Nanobody design against an ECF sigma factor

The starting design was a nanobody modelled with all three CDRs against a largely helical surface of its target, an RNA polymerase sigma-70 factor (ECF subfamily) from Chitinophagaceae, possibly represented here by a single domain. Structures and effects on binding alike were computed, and none was tested by experiment. Residues are numbered sequentially along each chain, not by an antibody scheme.

Target: MSLPTSYHEKELLLLISQGDEQAFEQLFNQYVPLLQPYLLNMLKSEQAVEDAIQNTFIRIWLQRDKLTDVEFPRTWITRIAVNECLNMLRRKQTEKKALDKWQEIAPSQSGIETDTQFHQTRELVQQAIDKLSPQRRKIYEMSRLQGRPVSEIAEELGLSVQTVKNTLGISLELIREHLKNNGILIPAVVFWTFLGIF

Starting design: QVQLQESGGGSVQAGGSLRLSCVASGSISSILFVDWYRQAPGKQRELVAGIALFGFPEYGDFVKGRFTISRDNAKNTVYLQMDSLKPEDTAVYYCAAALGSGPSGGYDYWGHGTQVTVSS

In CDR1, the binder's Leu32 lay against target Val82, and its Phe33 against target Arg74, Thr75 and Thr78. In CDR2, Ala52, Phe54 and Phe56 covered the target's Pro37, Tyr38 and Asn41. The binder's Asp35 and Glu58 formed salt bridges with target Arg74, while CDR3 held target Arg79 through Asp108 and backbone hydrogen bonds. Binder Tyr37 and Tyr107 met target Phe72. Each design below was made from, and compared with, the best one so far, called the reference.

Design 1. A98Y/S104F likely made the binder neither tighter nor looser than the starting design. In CDR3, Ala98 had only grazed target Arg79, whereas Tyr98 rested against Thr75 and Thr78. Phe104 traded the serine's hydrogen bond to target Trp76 for contact with Trp76, Arg79, Ile80 and Ser110. The pose shifted, and binder Leu32, Phe56 and Leu99 lost contacts, which may have cancelled the benefit of the added rings. The pair was not kept.

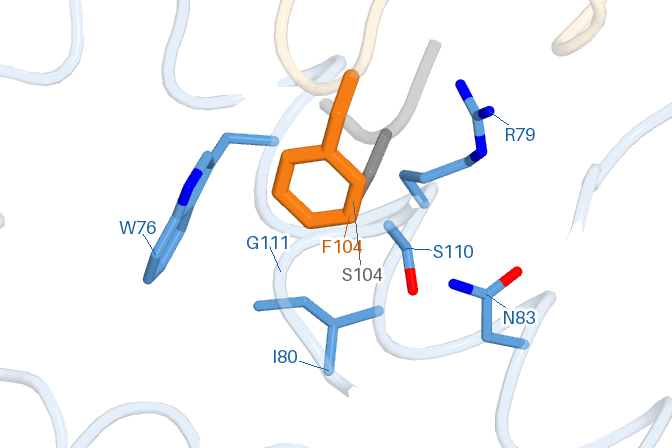
S104F near target Trp76, Arg79 and Ile80, with the old binder laid onto the new pose, the old side chain gray, the new one orange and target residues blue. Dashes in these pictures mark polar contacts in a single prediction; the text goes by what most predictions agree on, which may be fewer bonds.

Design 2. Variant F33Y/Y107W was predicted to be strongly affinity-lowering and was dropped. Binder Phe33 had lain against target Arg74, Thr75 and Thr78, and Tyr107 against Phe72 and Thr75. The variant could not be placed reliably on the target. Both changes enlarged a ring beside Thr75, so crowding was plausible, but neither could be blamed individually.

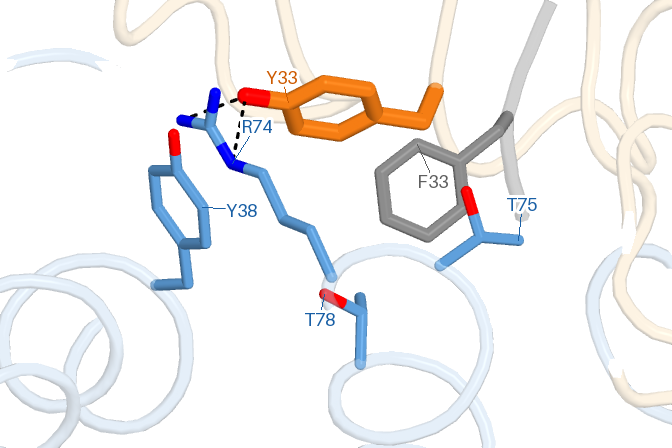
F33Y with target Tyr38, Arg74, Thr75 and Thr78.

Design 3. Per the model, binding after A52G/G102R moved sharply downward, and the reference stood. Binder Ala52 had touched target Tyr38, and Gly102 had just brushed Arg79. No dependable pose emerged. Glycine removed the methyl group that met Tyr38, and arginine could have brought a positive charge near Arg79; either might have hurt.

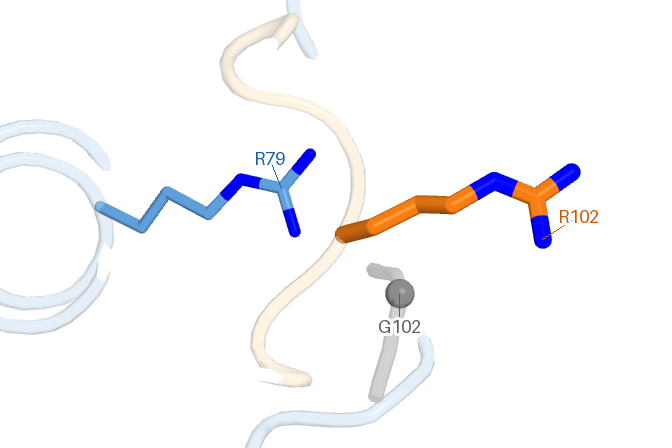
G102R beside target Arg79.

Design 4. For G105S, the predicted binding verdict was neutral. Ser105 in CDR3 preserved the glycine's backbone hydrogen bond to target Thr75 and added contact with Trp76. Elsewhere, binder Leu32 reached target Ile105, while Pro103 lost its backbone hydrogen bond to Arg79. A small side chain seemed to fit without a clear net benefit, and the change was set aside.

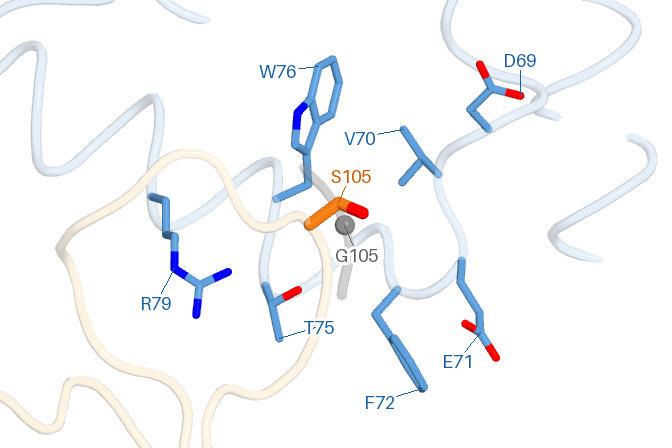
G105S among target Val70, Phe72, Thr75, Trp76 and Arg79.

Design 5. With S104I in place, predicted binding stayed about level. The binder again gave up the serine's hydrogen bond to target Trp76, this time for nonpolar contact with Trp76, Arg79 and Gln109. Binder Leu47 and Tyr59 also engaged target Leu3. As in design 1, position 104 accepted a hydrophobic side chain, yet the extra contact brought no clear gain. The starting design remained the reference.

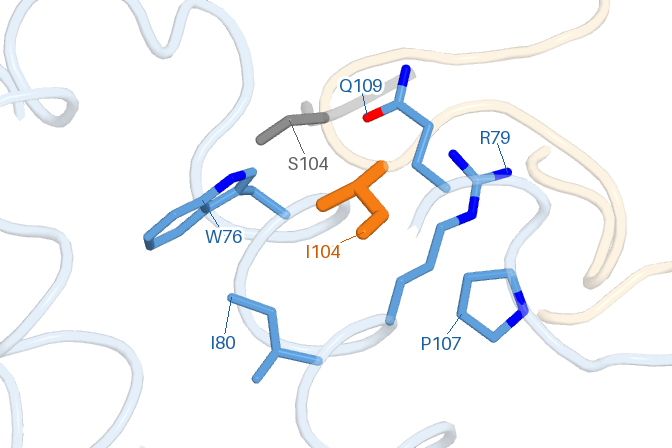
S104I near target Trp76, Arg79 and Gln109.

Design 6. F33L likely made the binder tighter than the reference. Leu33 in CDR1 touched the same target residues as the phenylalanine had: Arg74, Thr75 and Thr78. Binder Asp35 gained close contact with Arg74 and Leu47 with Leu3, although the Leu32 contact with Val82 and the Pro103 hydrogen bond to Arg79 disappeared. The smaller, more flexible side chain may have let its neighbours settle around Arg74. This design became the reference.

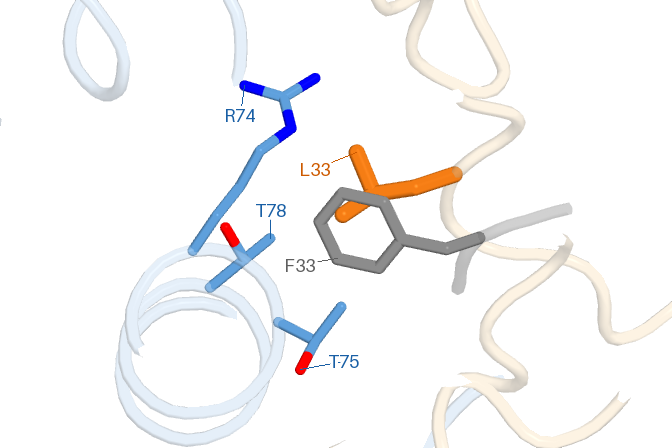
F33L against target Arg74, Thr75 and Thr78.

Design 7. Variant F56M/G100I was predicted to be roughly affinity-preserving. Binder Phe56 had covered target Pro37, Tyr38 and Asn41, but methionine only skimmed Pro37. In CDR3, Ile100 exchanged the glycine's backbone hydrogen bond to target Ile105 for contact with Trp102, Ile105 and Ala106, and nearby hydrogen bonds rearranged. A loss in one loop may have offset a gain in the other. Neither change was carried forward.

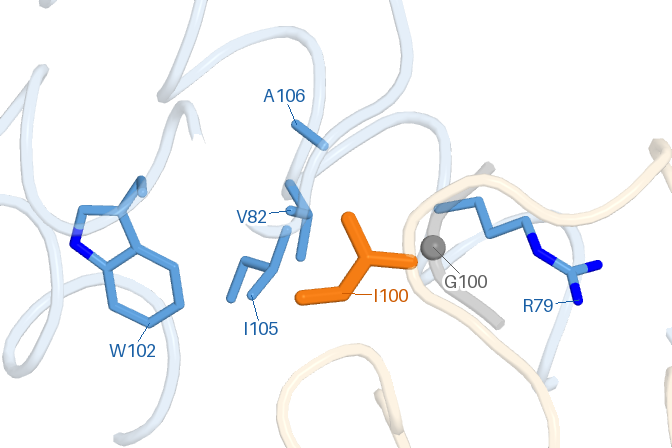
G100I near target Trp102, Ile105 and Ala106.

Design 8. In the model, binding after S104H/Y107L fell steeply, so the pair was discarded. In the reference, binder Ser104 made a backbone hydrogen bond to target Arg79, and Tyr107 lay against Phe72 and Thr75. The variant had no trustworthy pose. Since position 104 had already accepted larger residues, suspicion fell on the loss of the ring at 107, though this pair could not establish that.

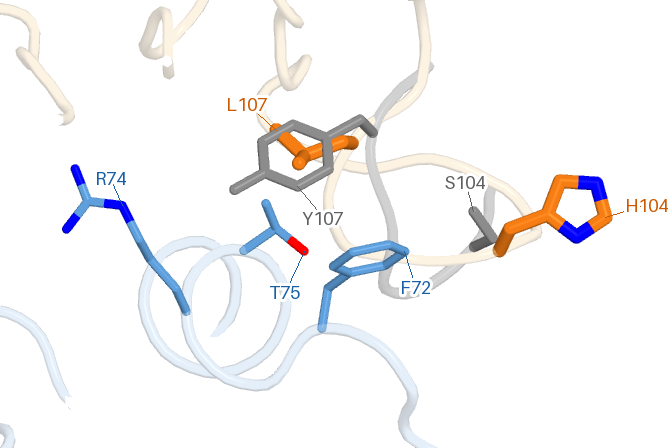
Y107L and S104H, laid onto the earlier design's pose, with target Phe72, Arg74 and Thr75.

Design 9. Looking at G105W, the computed binding verdict was unfavorable. Trp105 reached target Val70 and Trp76 but lacked the glycine's backbone hydrogen bond to Thr75. Binder Ser101 gained a hydrogen bond to target Ser108, while Asp35, Phe56 and Glu58 each lost contact with parts of the target. Serine had fitted here, so the much larger indole probably disturbed how the binder sat. The change was rejected.

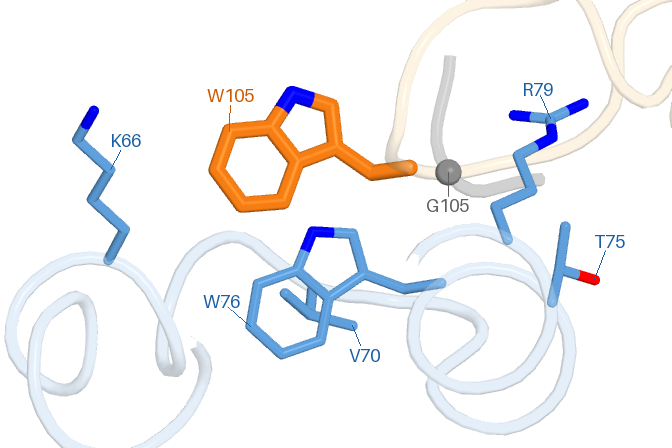
G105W near target Val70, Thr75 and Trp76.

Design 10. With G102H in place, predicted binding fell, and the reference was unchanged. His102 in CDR3 pressed against target Arg79, which glycine had hardly reached. That added contact did not explain the decline. Glycine permits backbone angles that other residues disfavor, and the loop may have needed that freedom, a reading also compatible with design 3.

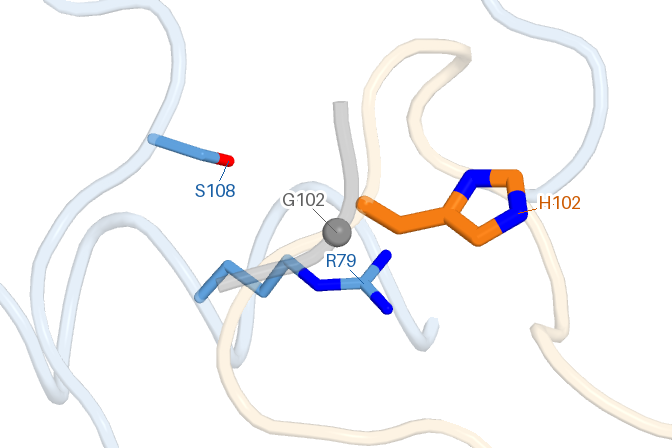
G102H with target Arg79 and Ser108.

Design 11. Y107T likely made the binder far looser than the reference and was not kept. The model found no convincing pose once the binder's tyrosine was gone from beside target Phe72 and Thr75. Threonine offered a hydroxyl but neither the reach nor the flat face of a ring. This single change showed that replacing Tyr107 could alone produce a drop like those of designs 2 and 8.

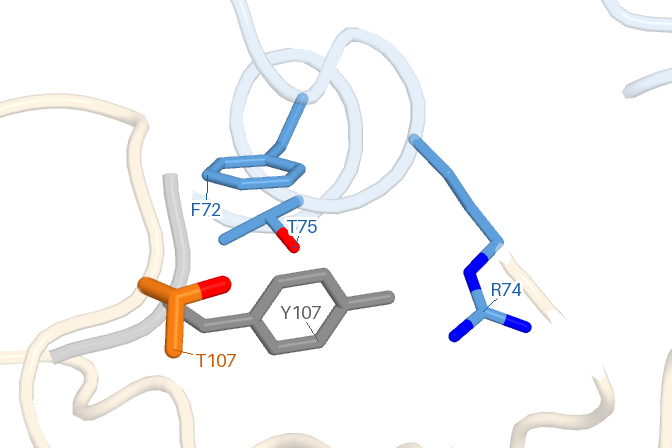
Y107T with target Phe72, Arg74 and Thr75.

Design 12. Variant G50E was predicted to be strongly affinity-lowering and was abandoned. Gly50 in CDR2 had lain at the very edge of contact with target Leu3 and Arg74, and the variant's placement was unresolved. An acid near an arginine might look attractive, but binder Asp35 and Glu58 already paired with Arg74. Another carboxylate probably lacked room or was repelled by them.

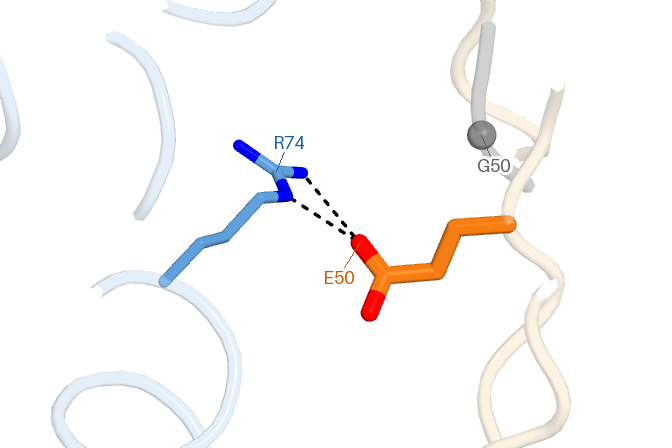
G50E beside target Arg74.

Design 13. Per the model, binding after I31F moved upward. Neither isoleucine nor phenylalanine at this CDR1 position touched the target consistently. However, binder Leu32 regained target Val82, and Leu53 met Tyr38. The effect was presumably indirect, perhaps through the shape of the loop. This design, carrying I31F/F33L, became the reference.

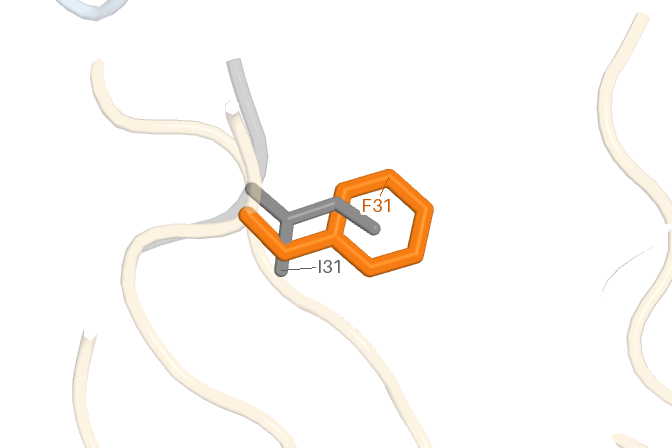
I31F, with no target residue close enough to be drawn.

Design 14. For A52F/G105S, the predicted binding verdict was favorable. Binder Phe52 kept the alanine's contact with target Tyr38 and extended to Thr78. Gly105 had touched the target only lightly in the reference, whereas Ser105 lay against Val70 and Trp76 and made backbone hydrogen bonds to Phe72 and Thr75. Binder Ser29 and Leu53 gained hydrogen bonds to target Glu104 and Tyr38, respectively, while Leu33 left Thr75. The ring may have filled space beside Tyr38, but A52F was never tried alone, and G105S had been neutral in a different background. Both changes entered the reference.

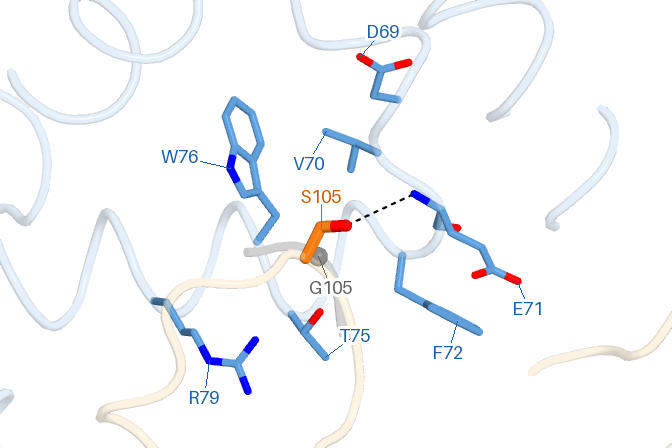
G105S with target Val70, Phe72, Thr75 and Trp76.

Design 15. With L32Q/F56S in place, predicted binding fell a long way. Binder Leu32 had nestled among target Tyr38, Thr78, Val82 and Ile105; glutamine kept only Tyr38, to which it made a hydrogen bond. Ser56 had no lasting contact where phenylalanine had covered Pro37, Tyr38 and Asn41. The hydrogen bonds from binder Ser29 and Leu53 also vanished. Losing nonpolar coverage was the likely cost, though each change's share was unknown. Both were discarded.

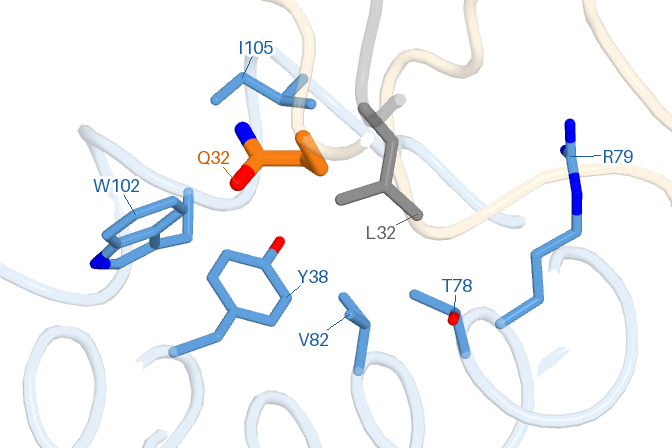
L32Q among target Tyr38, Thr78, Val82 and Ile105.

Design 16. Y107K likely made the binder much looser, and the reference stood. Lys107 still touched target Phe72 and formed a hydrogen bond to Thr75, but its positive charge sat close to Arg74. Binder Asp35, Ser29 and Arg45 also lost contacts. Repulsion probably contributed, yet every design with an uncharged replacement had also fared badly, suggesting that the tyrosine's particular fit mattered.

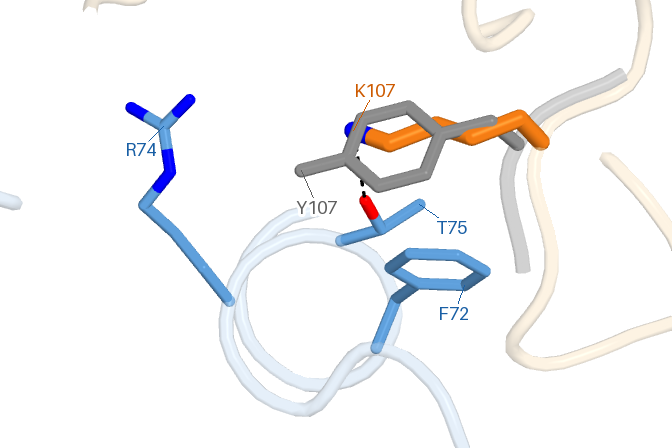
Y107K near target Phe72, Arg74 and Thr75.

The best design overall was design 14, which carried I31F/F33L/A52F/G105S. It was predicted to bind far better than the start, with moderate confidence in the modelled interface.

Final design: QVQLQESGGGSVQAGGSLRLSCVASGSISSFLLVDWYRQAPGKQRELVAGIFLFGFPEYGDFVKGRFTISRDNAKNTVYLQMDSLKPEDTAVYYCAAALGSGPSSGYDYWGHGTQVTVSS

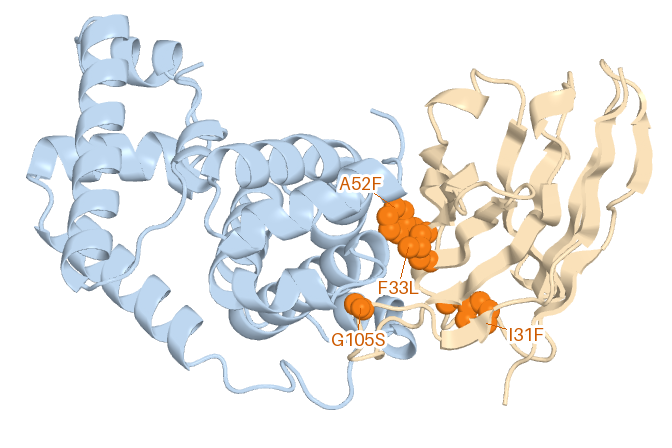
The whole final complex, with the target pale blue, the binder pale orange and the side chains that differ from the start as orange spheres.

For this target, the predictions favored nonpolar coverage of the surface around Tyr38, with leucine at binder position 32 and phenylalanines at 52 and 56, although these were only varied in paired changes. They favored tyrosine at 107 against target Phe72 and Thr75, leucine over phenylalanine at 33 beside target Arg74, and phenylalanine at 31 as apparently indirect support. The binder's acidic Asp35, Glu58 and Asp108, never varied, paired with target Arg74 and Arg79, and the CDR3 backbone supplied further hydrogen bonds. Small residues were preferred elsewhere: glycine at 50 and 102, and glycine or serine at 105, whereas 104 tolerated hydrophobic bulk without clear gain. The predictions argued against replacing Tyr107, putting positive charge near Arg74, crowding in another acid at 50, or making both 32 and 56 polar.